# Fitting a nanobody to a DUF4926 protein

A tyrosine on a loop is the landmark of this site. It sits beside a set of strands where small, nonpolar side chains mix with glutamates. The target is a DUF4926 domain-containing protein from Chitinophagales, possibly just one domain of it, and the binder is a 119-residue nanobody.

Target sequence: MYLYYSLPNMIKALERVYLLEDLTGTAFVKGDVGTVVAVYPNQKGYEVEFFALDGTSLGVETVLAHQVQSANGIKKVLHIDIAA

Starting nanobody: QVQLVESGGGLVQAGGSLRLSCGASGTTQAFEYMGWYRQASGKQRELVASITRDGSTKYADSVKGRFTISRDNAKNTVYLQMNSLKPEDTAVYYCKASNIDGDTAGSYWGQGTQVTVSS

Co-folded model of the target and the binder:
Amino acid sequence: MYLYYSLPNMIKALERVYLLEDLTGTAFVKGDVGTVVAVYPNQKGYEVEFFALDGTSLGVETVLAHQVQSANGIKKVLHIDIAA
Amino acid sequence: QVQLVESGGGLVQAGGSLRLSCGASGTTQAFEYMGWYRQASGKQRELVASITRDGSTKYADSVKGRFTISRDNAKNTVYLQMNSLKPEDTAVYYCKASNIDGDTAGSYWGQGTQVTVSS
Repeated sequence: MYLYYSLPNMIKALERVYLLEDLTGTAFVKGDVGTVVAVYPNQKGYEVEFFALDGTSLGVETVLAHQVQSANGIKKVLHIDIAA
Repeated sequence: QVQLVESGGGLVQAGGSLRLSCGASGTTQAFEYMGWYRQASGKQRELVASITRDGSTKYADSVKGRFTISRDNAKNTVYLQMNSLKPEDTAVYYCKASNIDGDTAGSYWGQGTQVTVSS
């Protein structure tokens, strides 16, 4: 058995995450990267902040835990799906 | 039916102060996240300040030290105290509140209130 990612997989405030699916009703799509600004009780979801390329905050969206994955345990370049 | 209603906007001279309020109705459930956004004419909407139910706050760099967000959980109300206002603070200010209810994320927006800062 091998481990090729960090343990444990707990997402915390200020952690970078990326979307695993489109967020219905928003402009944000699978692969978009954001920063966690709040964690809901029992890790059921997060408030995630997204940014424009010029650094302007596009706001905070509420995501369920299954809709995101942490970038902290994966030390690879993530891509942004701008065309989506 | 959840409704958010902002108040307290208006015209003010540079250096002045305004206090925005946003009250929620149509729910007894406390919001985990409440925040203020603004959109100046011709610009993208930006986050100004946010506050969680436990009182943790975040501010845009452009407003740190001048703006203070607070909330009254018993009234489901969020406030934005805006001091030392500058012309670049001119924008429509929107209240947002969010929670997760069961397996569903919910977000609610107010109608917006205009803040105009004259030089």

Numbering runs sequentially along each chain, with no antibody scheme. All structures and binding changes here are computed, and none has been checked by measurement.

At the start, the binder's CDR3 residue I100 lies against that tyrosine, target Y40, and against target K44, G45, T62 and L64. Also in CDR3, S98 hydrogen-bonds to target T62, while K96 bonds to the backbone of target V60 and pairs with target E61. CDR1 rests E32 on target Y40 and Y33 on target E47 and V60. Framework Y37 also bonds to the V60 backbone, and CDR2 K58 forms a salt bridge with target E49. Each mutant is built on the best design so far and compared with it.

## 1. R53Y

Following R53Y, predicted affinity for the target is maintained. Neither arginine nor tyrosine makes a lasting contact from this CDR2 position, so the swap probably has little to act on. R53 stays.

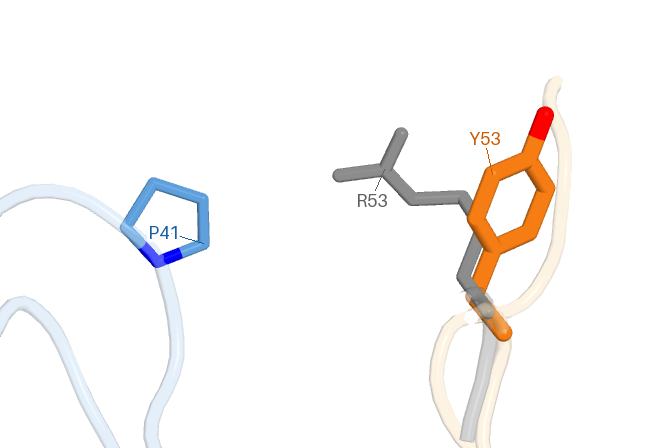
R53Y near target P41, with the old side chain gray, the new one orange and target residues blue. In every panel, a dashed line is a polar contact in that particular model; the text goes by what most predictions agree on, which may be fewer bonds.

## 2. Y33R/S98K/I100T

For Y33R/S98K/I100T, predicted binding moves sharply downward, and the nanobody cannot be placed reliably. Positive charges might seem to suit the target's glutamates, but the mutant gives up the Y33 ring and much of I100's nonpolar surface. We cannot separate the three effects, and none of the substitutions is kept.

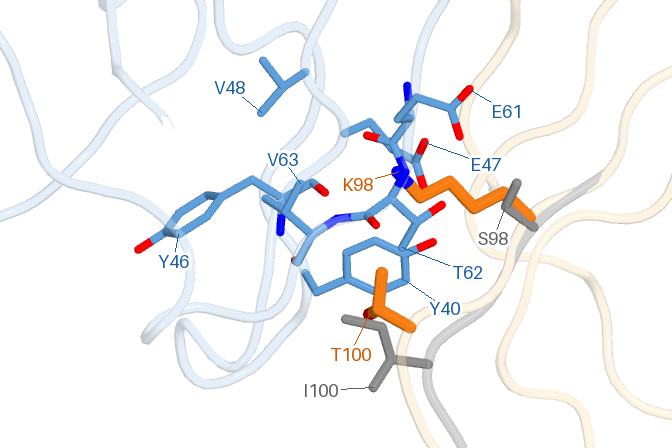
I100T and S98K, laid onto the earlier pose, with target Y40, E47, E61 and T62.

## 3. Y33V/I100F/D103W

Y33V/I100F/D103W has lower predicted affinity than the best design so far. It shrinks a CDR1 contact and puts two rings into CDR3, one replacing D103, which only grazes target L64. Without a dependable pose, the cause stays open. The mutant is dropped.

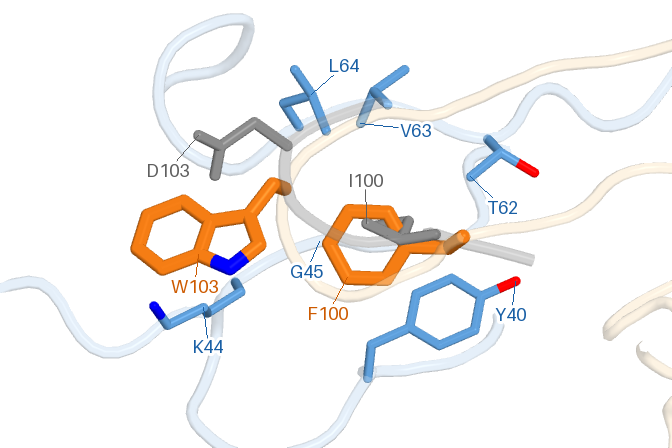
I100F and D103W with target Y40, K44, T62 and L64.

## 4. E32V

The model suggests that E32V leaves affinity about where it was. Valine leans on target Y40 just as glutamate does, so this CDR1 contact seems to need no charge. E32 stays.

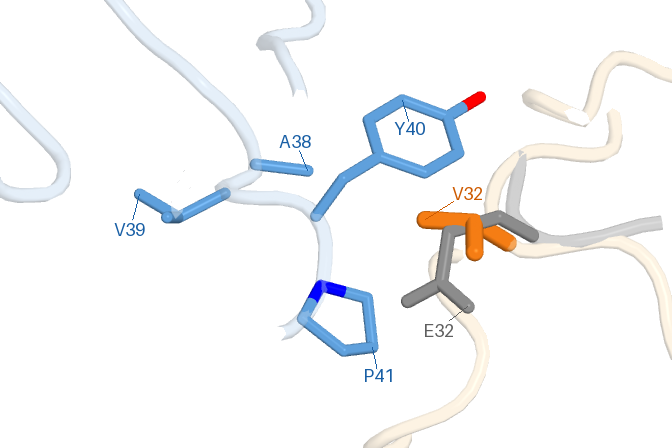
E32V beside target A38, Y40 and P41.

## 5. E32Q/S98L/A105L

After E32Q/S98L/A105L, predicted affinity decreases steeply and no convincing pose emerges. Leucine cannot make the hydrogen bond from S98 to target T62, and the CDR3 alanine touching that same threonine becomes much larger. Crowding is plausible but unproven. We keep the starting design.

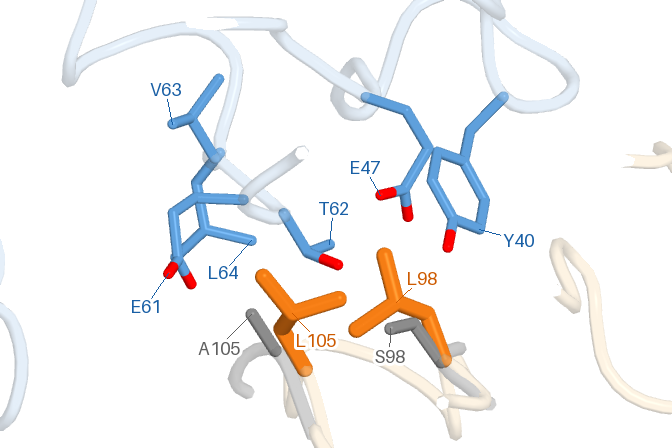
S98L and A105L, laid onto the earlier pose, with target E47, T62 and L64.

## 6. T52V/G102D/A105V

With T52V/G102D/A105V, the predicted direction of binding is upward. In CDR2, V52 settles against target A38, which threonine hardly reaches. In CDR3, V105 keeps alanine's contact with target T62 and adds L64, while D102, like the glycine it replaces, has no steady partner. Binder S98 also gains a hydrogen bond to target E47.

Small additions of nonpolar surface may explain the gain, though no single substitution can take the credit. All three are carried forward.

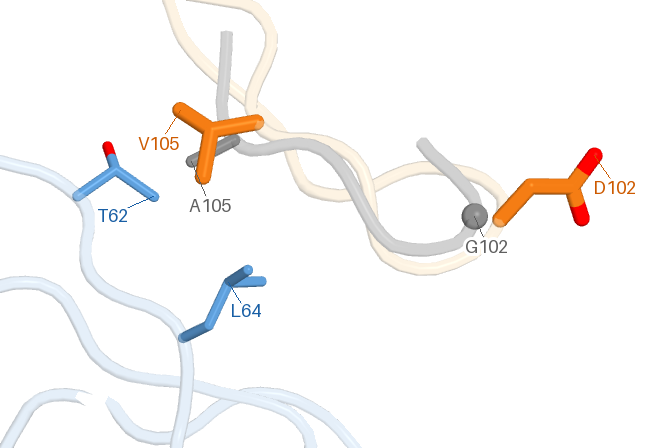
A105V and G102D near target T62 and L64.

## 7. Y33K

Y33K has far lower predicted affinity than the best design so far, and its placement is uncertain. Lysine could in principle pair with target E47, but tyrosine covers both that residue and target V60. A thin, charged chain is probably a poor replacement for that broad surface. Y33 stays.

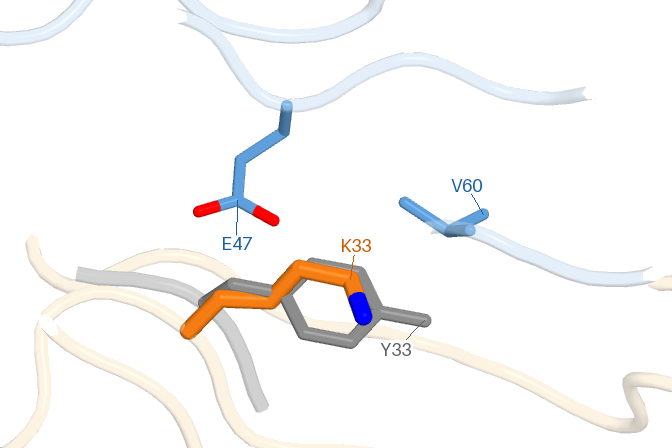
Y33K with target E47 and V60.

## 8. S98Y/I100W/V105Y

The model suggests that S98Y/I100W/V105Y leaves affinity far below its previous level. The nanobody shifts, and all three CDR3 positions lose target T62. Y98 now lies on target A38 and E47, W100 on target A38 and Y40, and Y105 on target P41. Binder E32 and V52 lose their contacts too. Three large rings together appear too bulky for the original fit, and we discard them.

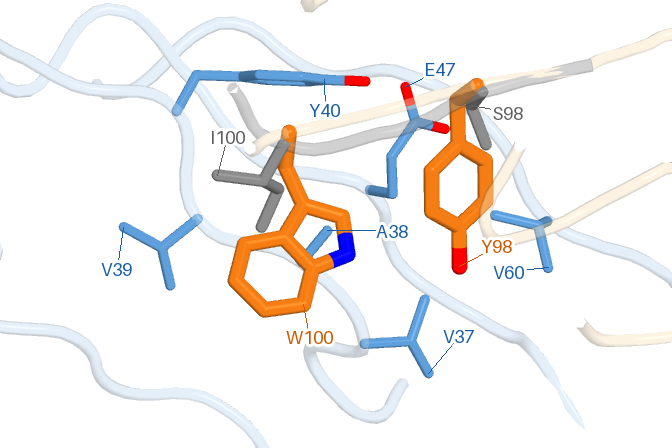
I100W and S98Y with target A38, Y40 and E47, the old binder laid onto the new pose.

## 9. K58N

Following K58N, predicted affinity holds steady. In the best design so far, binder K58 only brushes target E49, whereas asparagine hydrogen-bonds to it. A bond at this edge may be worth little more than bonding to water. K58 stays.

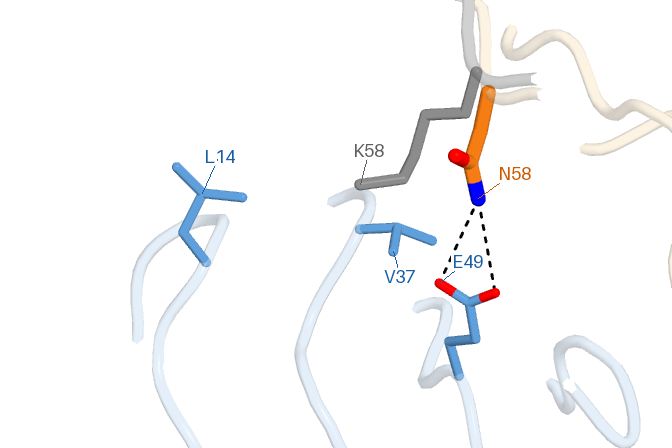
K58N with target L14, V37 and E49.

## 10. Y33L

For Y33L, predicted binding shows no clear movement. Leucine covers target E47 and V60 as tyrosine does, suggesting that a sizeable nonpolar side chain is enough, even without a ring. With nothing gained, Y33 stays.

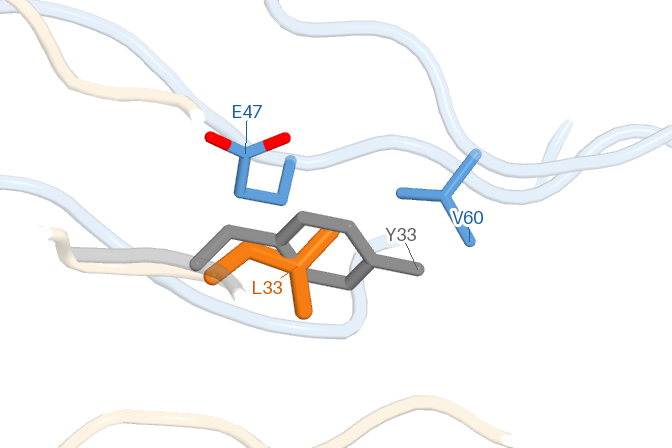
Y33L with target E47 and V60.

## 11. S98H/I100V/V105L

S98H/I100V/V105L comes out lower in predicted affinity. H98 keeps serine's hydrogen bonds and adds packing against target E47, V60 and E61. L105 retains valine's partners, and binder L47 gains target G59. V100, however, holds only target Y40, losing K44, G45, T62 and L64. That loss may outweigh the additions, although this mutant cannot isolate it. Nothing is carried forward.

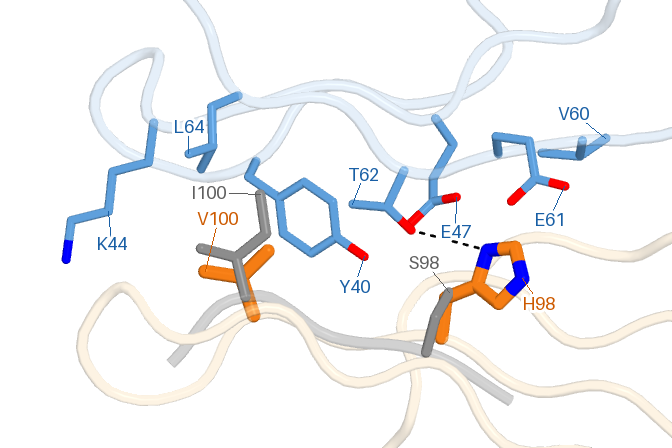
I100V and S98H with target Y40, E47, T62 and L64.

## 12. S98P

The model suggests that S98P leaves affinity lower than before. Proline touches target E47 and bonds through its backbone to target Y40, but serine's hydrogen bonds to target E47 and T62 vanish. Binder Y33 and I100 gain contacts, while binder Y37 loses target G59. The missing hydroxyl, the stiffer backbone or both could be responsible. S98 stays.

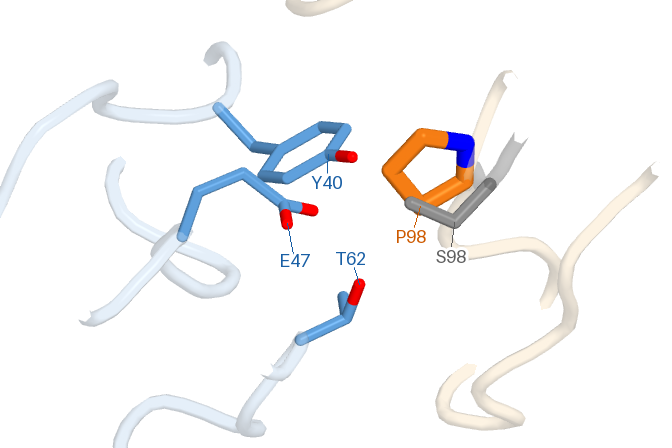
S98P with target Y40, E47 and T62.

## 13. Y33F

After Y33F, predicted affinity increases. The ring still covers target E47 and V60, and framework L47 now meets target G59. Tyrosine's hydroxyl has no hydrogen bond to the target, so removing it may spare the cost of shielding an unpaired polar group from water. Because leucine only matches tyrosine, the flat ring probably helps too. F33 is carried forward.

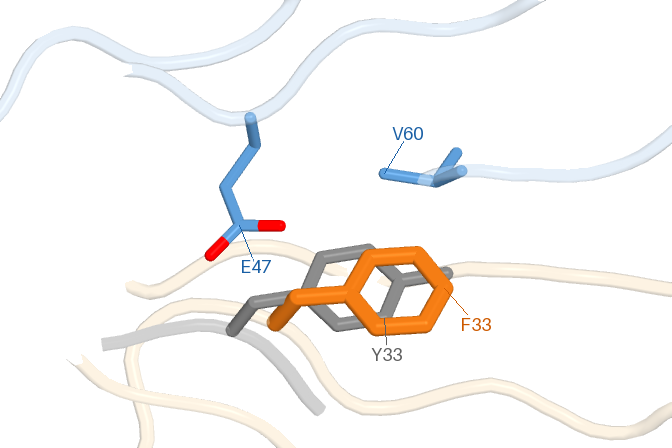
Y33F with target E47 and V60.

## 14. E32D

With E32D, predicted binding heads downward. Glutamate rests on target A38 and Y40, while the shorter aspartate keeps Y40, leaves A38 and forms a salt bridge with target K44. The pose shifts. Binder F33 and Q44 find new partners, but F33 and framework Y37 both lose target V60, and Y37 also leaves target G59. The new ion pair seems to come at the expense of the hold on that strand. E32 stays.

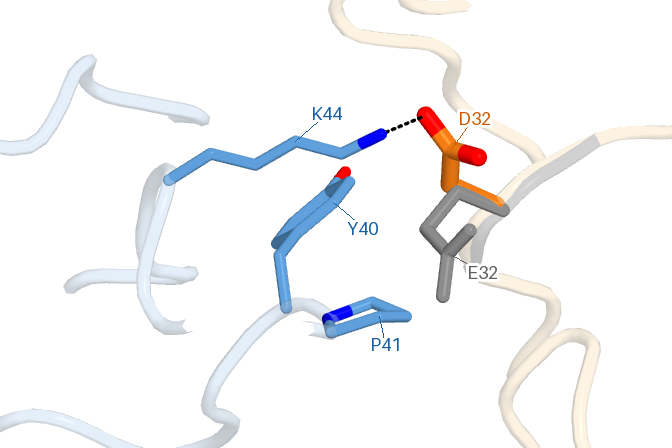
E32D with target Y40, P41 and K44, the old binder laid onto the new pose.

## 15. F33K/V52I/K96L

F33K/V52I/K96L has much lower predicted affinity than the best design so far. K33 does pair with target E47 and bond to the V60 backbone, and I52 touches target E47 as well as A38. But L96 makes no steady contact, forfeiting lysine's links to target V60 and E61. Binder S98 loses both hydrogen bonds, and binder E32 leaves target A38. Lysine at 33 also fares badly alone, so we cannot pin the drop on K96L. None is kept.

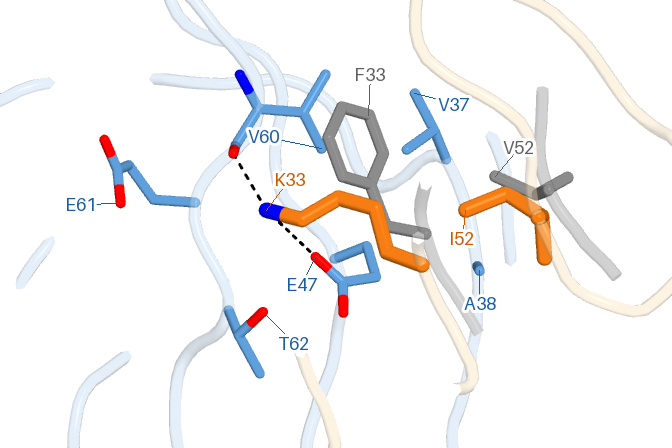
F33K and V52I with target A38, E47 and V60.

## 16. I100L

The model suggests that I100L leaves affinity higher than before. Isoleucine here touches target Y40, G45, T62 and L64. Leucine keeps Y40 and L64, trades the others for target K44, and adds a backbone hydrogen bond to Y40. Elsewhere, binder D103 pairs with target K44, binder Q44 meets target L58, and binder L47 bonds backbone to backbone with target S57.

The two side chains are isomers, so shape is the likely cause: branching farther from the backbone may let CDR3 sit more comfortably. L100 is carried forward.

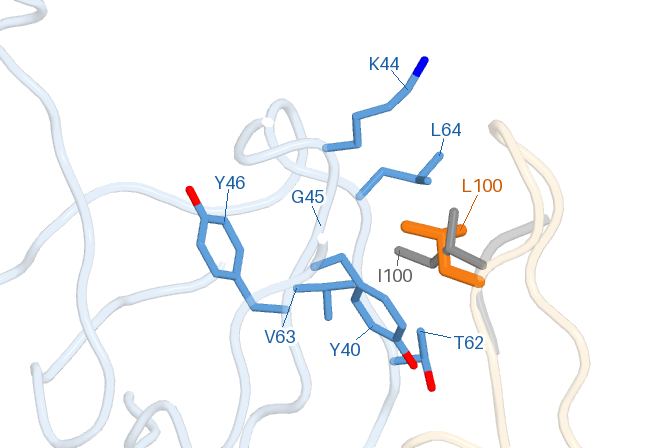
I100L with target Y40, K44, T62 and L64.

## 17. K96N/L100F/D103L

Following K96N/L100F/D103L, predicted affinity falls sharply, with no trustworthy pose to inspect. The mutant removes the charges that pair with target E61 and K44 and replaces L100 with a larger ring. Any of these could contribute, and all are set aside.

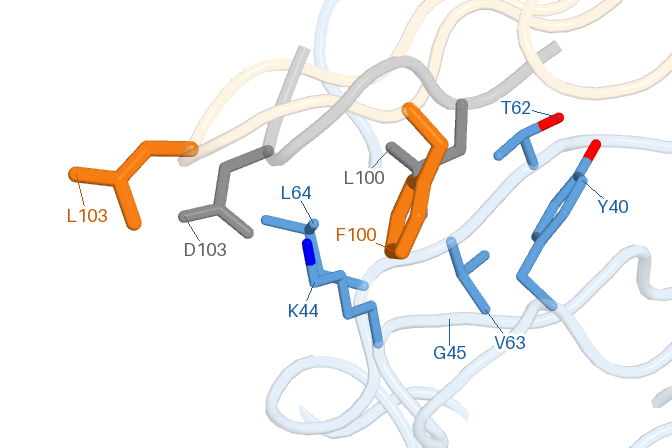
L100F and D103L with target Y40, K44 and L64.

## 18. L100Q

For L100Q, predicted binding goes steeply downward, and the complex has no well-defined arrangement. Glutamine is close to leucine in size but brings a polar amide to the spot between target Y40 and L64. This suggests that the position needs nonpolar character as well as shape. L100 stays.

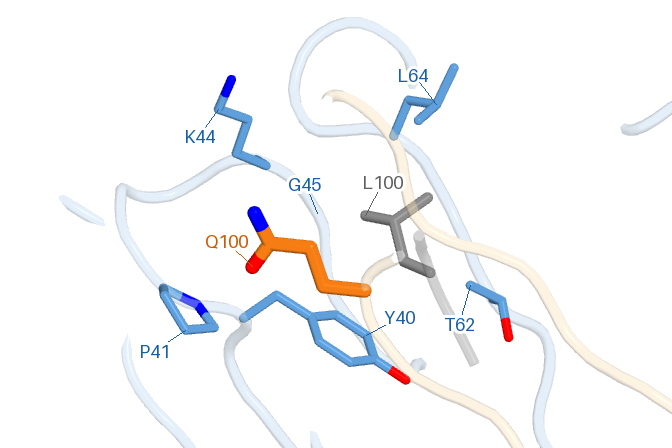
L100Q with target Y40, K44 and L64.

## What this target wants

The best design overall carries Y33F/T52V/I100L/G102D/A105V. It has a confidently modelled interface and is predicted to bind far better than the start.

Final nanobody: QVQLVESGGGLVQAGGSLRLSCGASGTTQAFEFMGWYRQASGKQRELVASIVRDGSTKYADSVKGRFTISRDNAKNTVYLQMNSLKPEDTAVYYCKASNLDDDTVGSYWGQGTQVTVSS

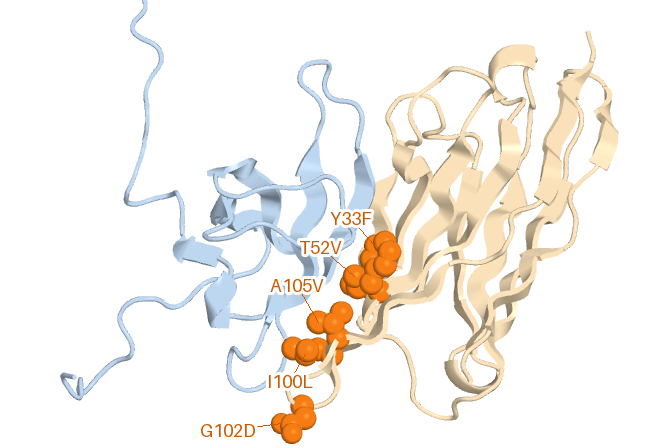
The final complex, with the target pale blue, the binder pale orange and side chains that differ from the start as orange spheres.

The predictions favor nonpolar side chains at two binder positions: leucine at 100, against target Y40, K44 and L64, and phenylalanine at 33, over target E47 and V60. Valine at 105, on target T62, and valine at 52 arrive in the same gain as D102, so their separate worth is unknown.

They also favor keeping the polar contacts along the target's strands. Binder S98 bonds to target E47 and T62, binder Y37 and K96 hold the backbone of target V60, and K96 pairs with target E61. Around these, binder D102 and D103 both end up paired with target K44, and the framework lies along target T56 to G59. Binder positions 32, 53 and 58 tolerate valine, tyrosine and asparagine respectively, without predicted benefit.

The predictions argue against lysine at binder position 33, glutamine at 100, proline at 98, aspartate at 32 and several large rings in CDR3 at once. On this target, a new salt bridge is no assurance of better predicted binding, so check which existing contacts it displaces.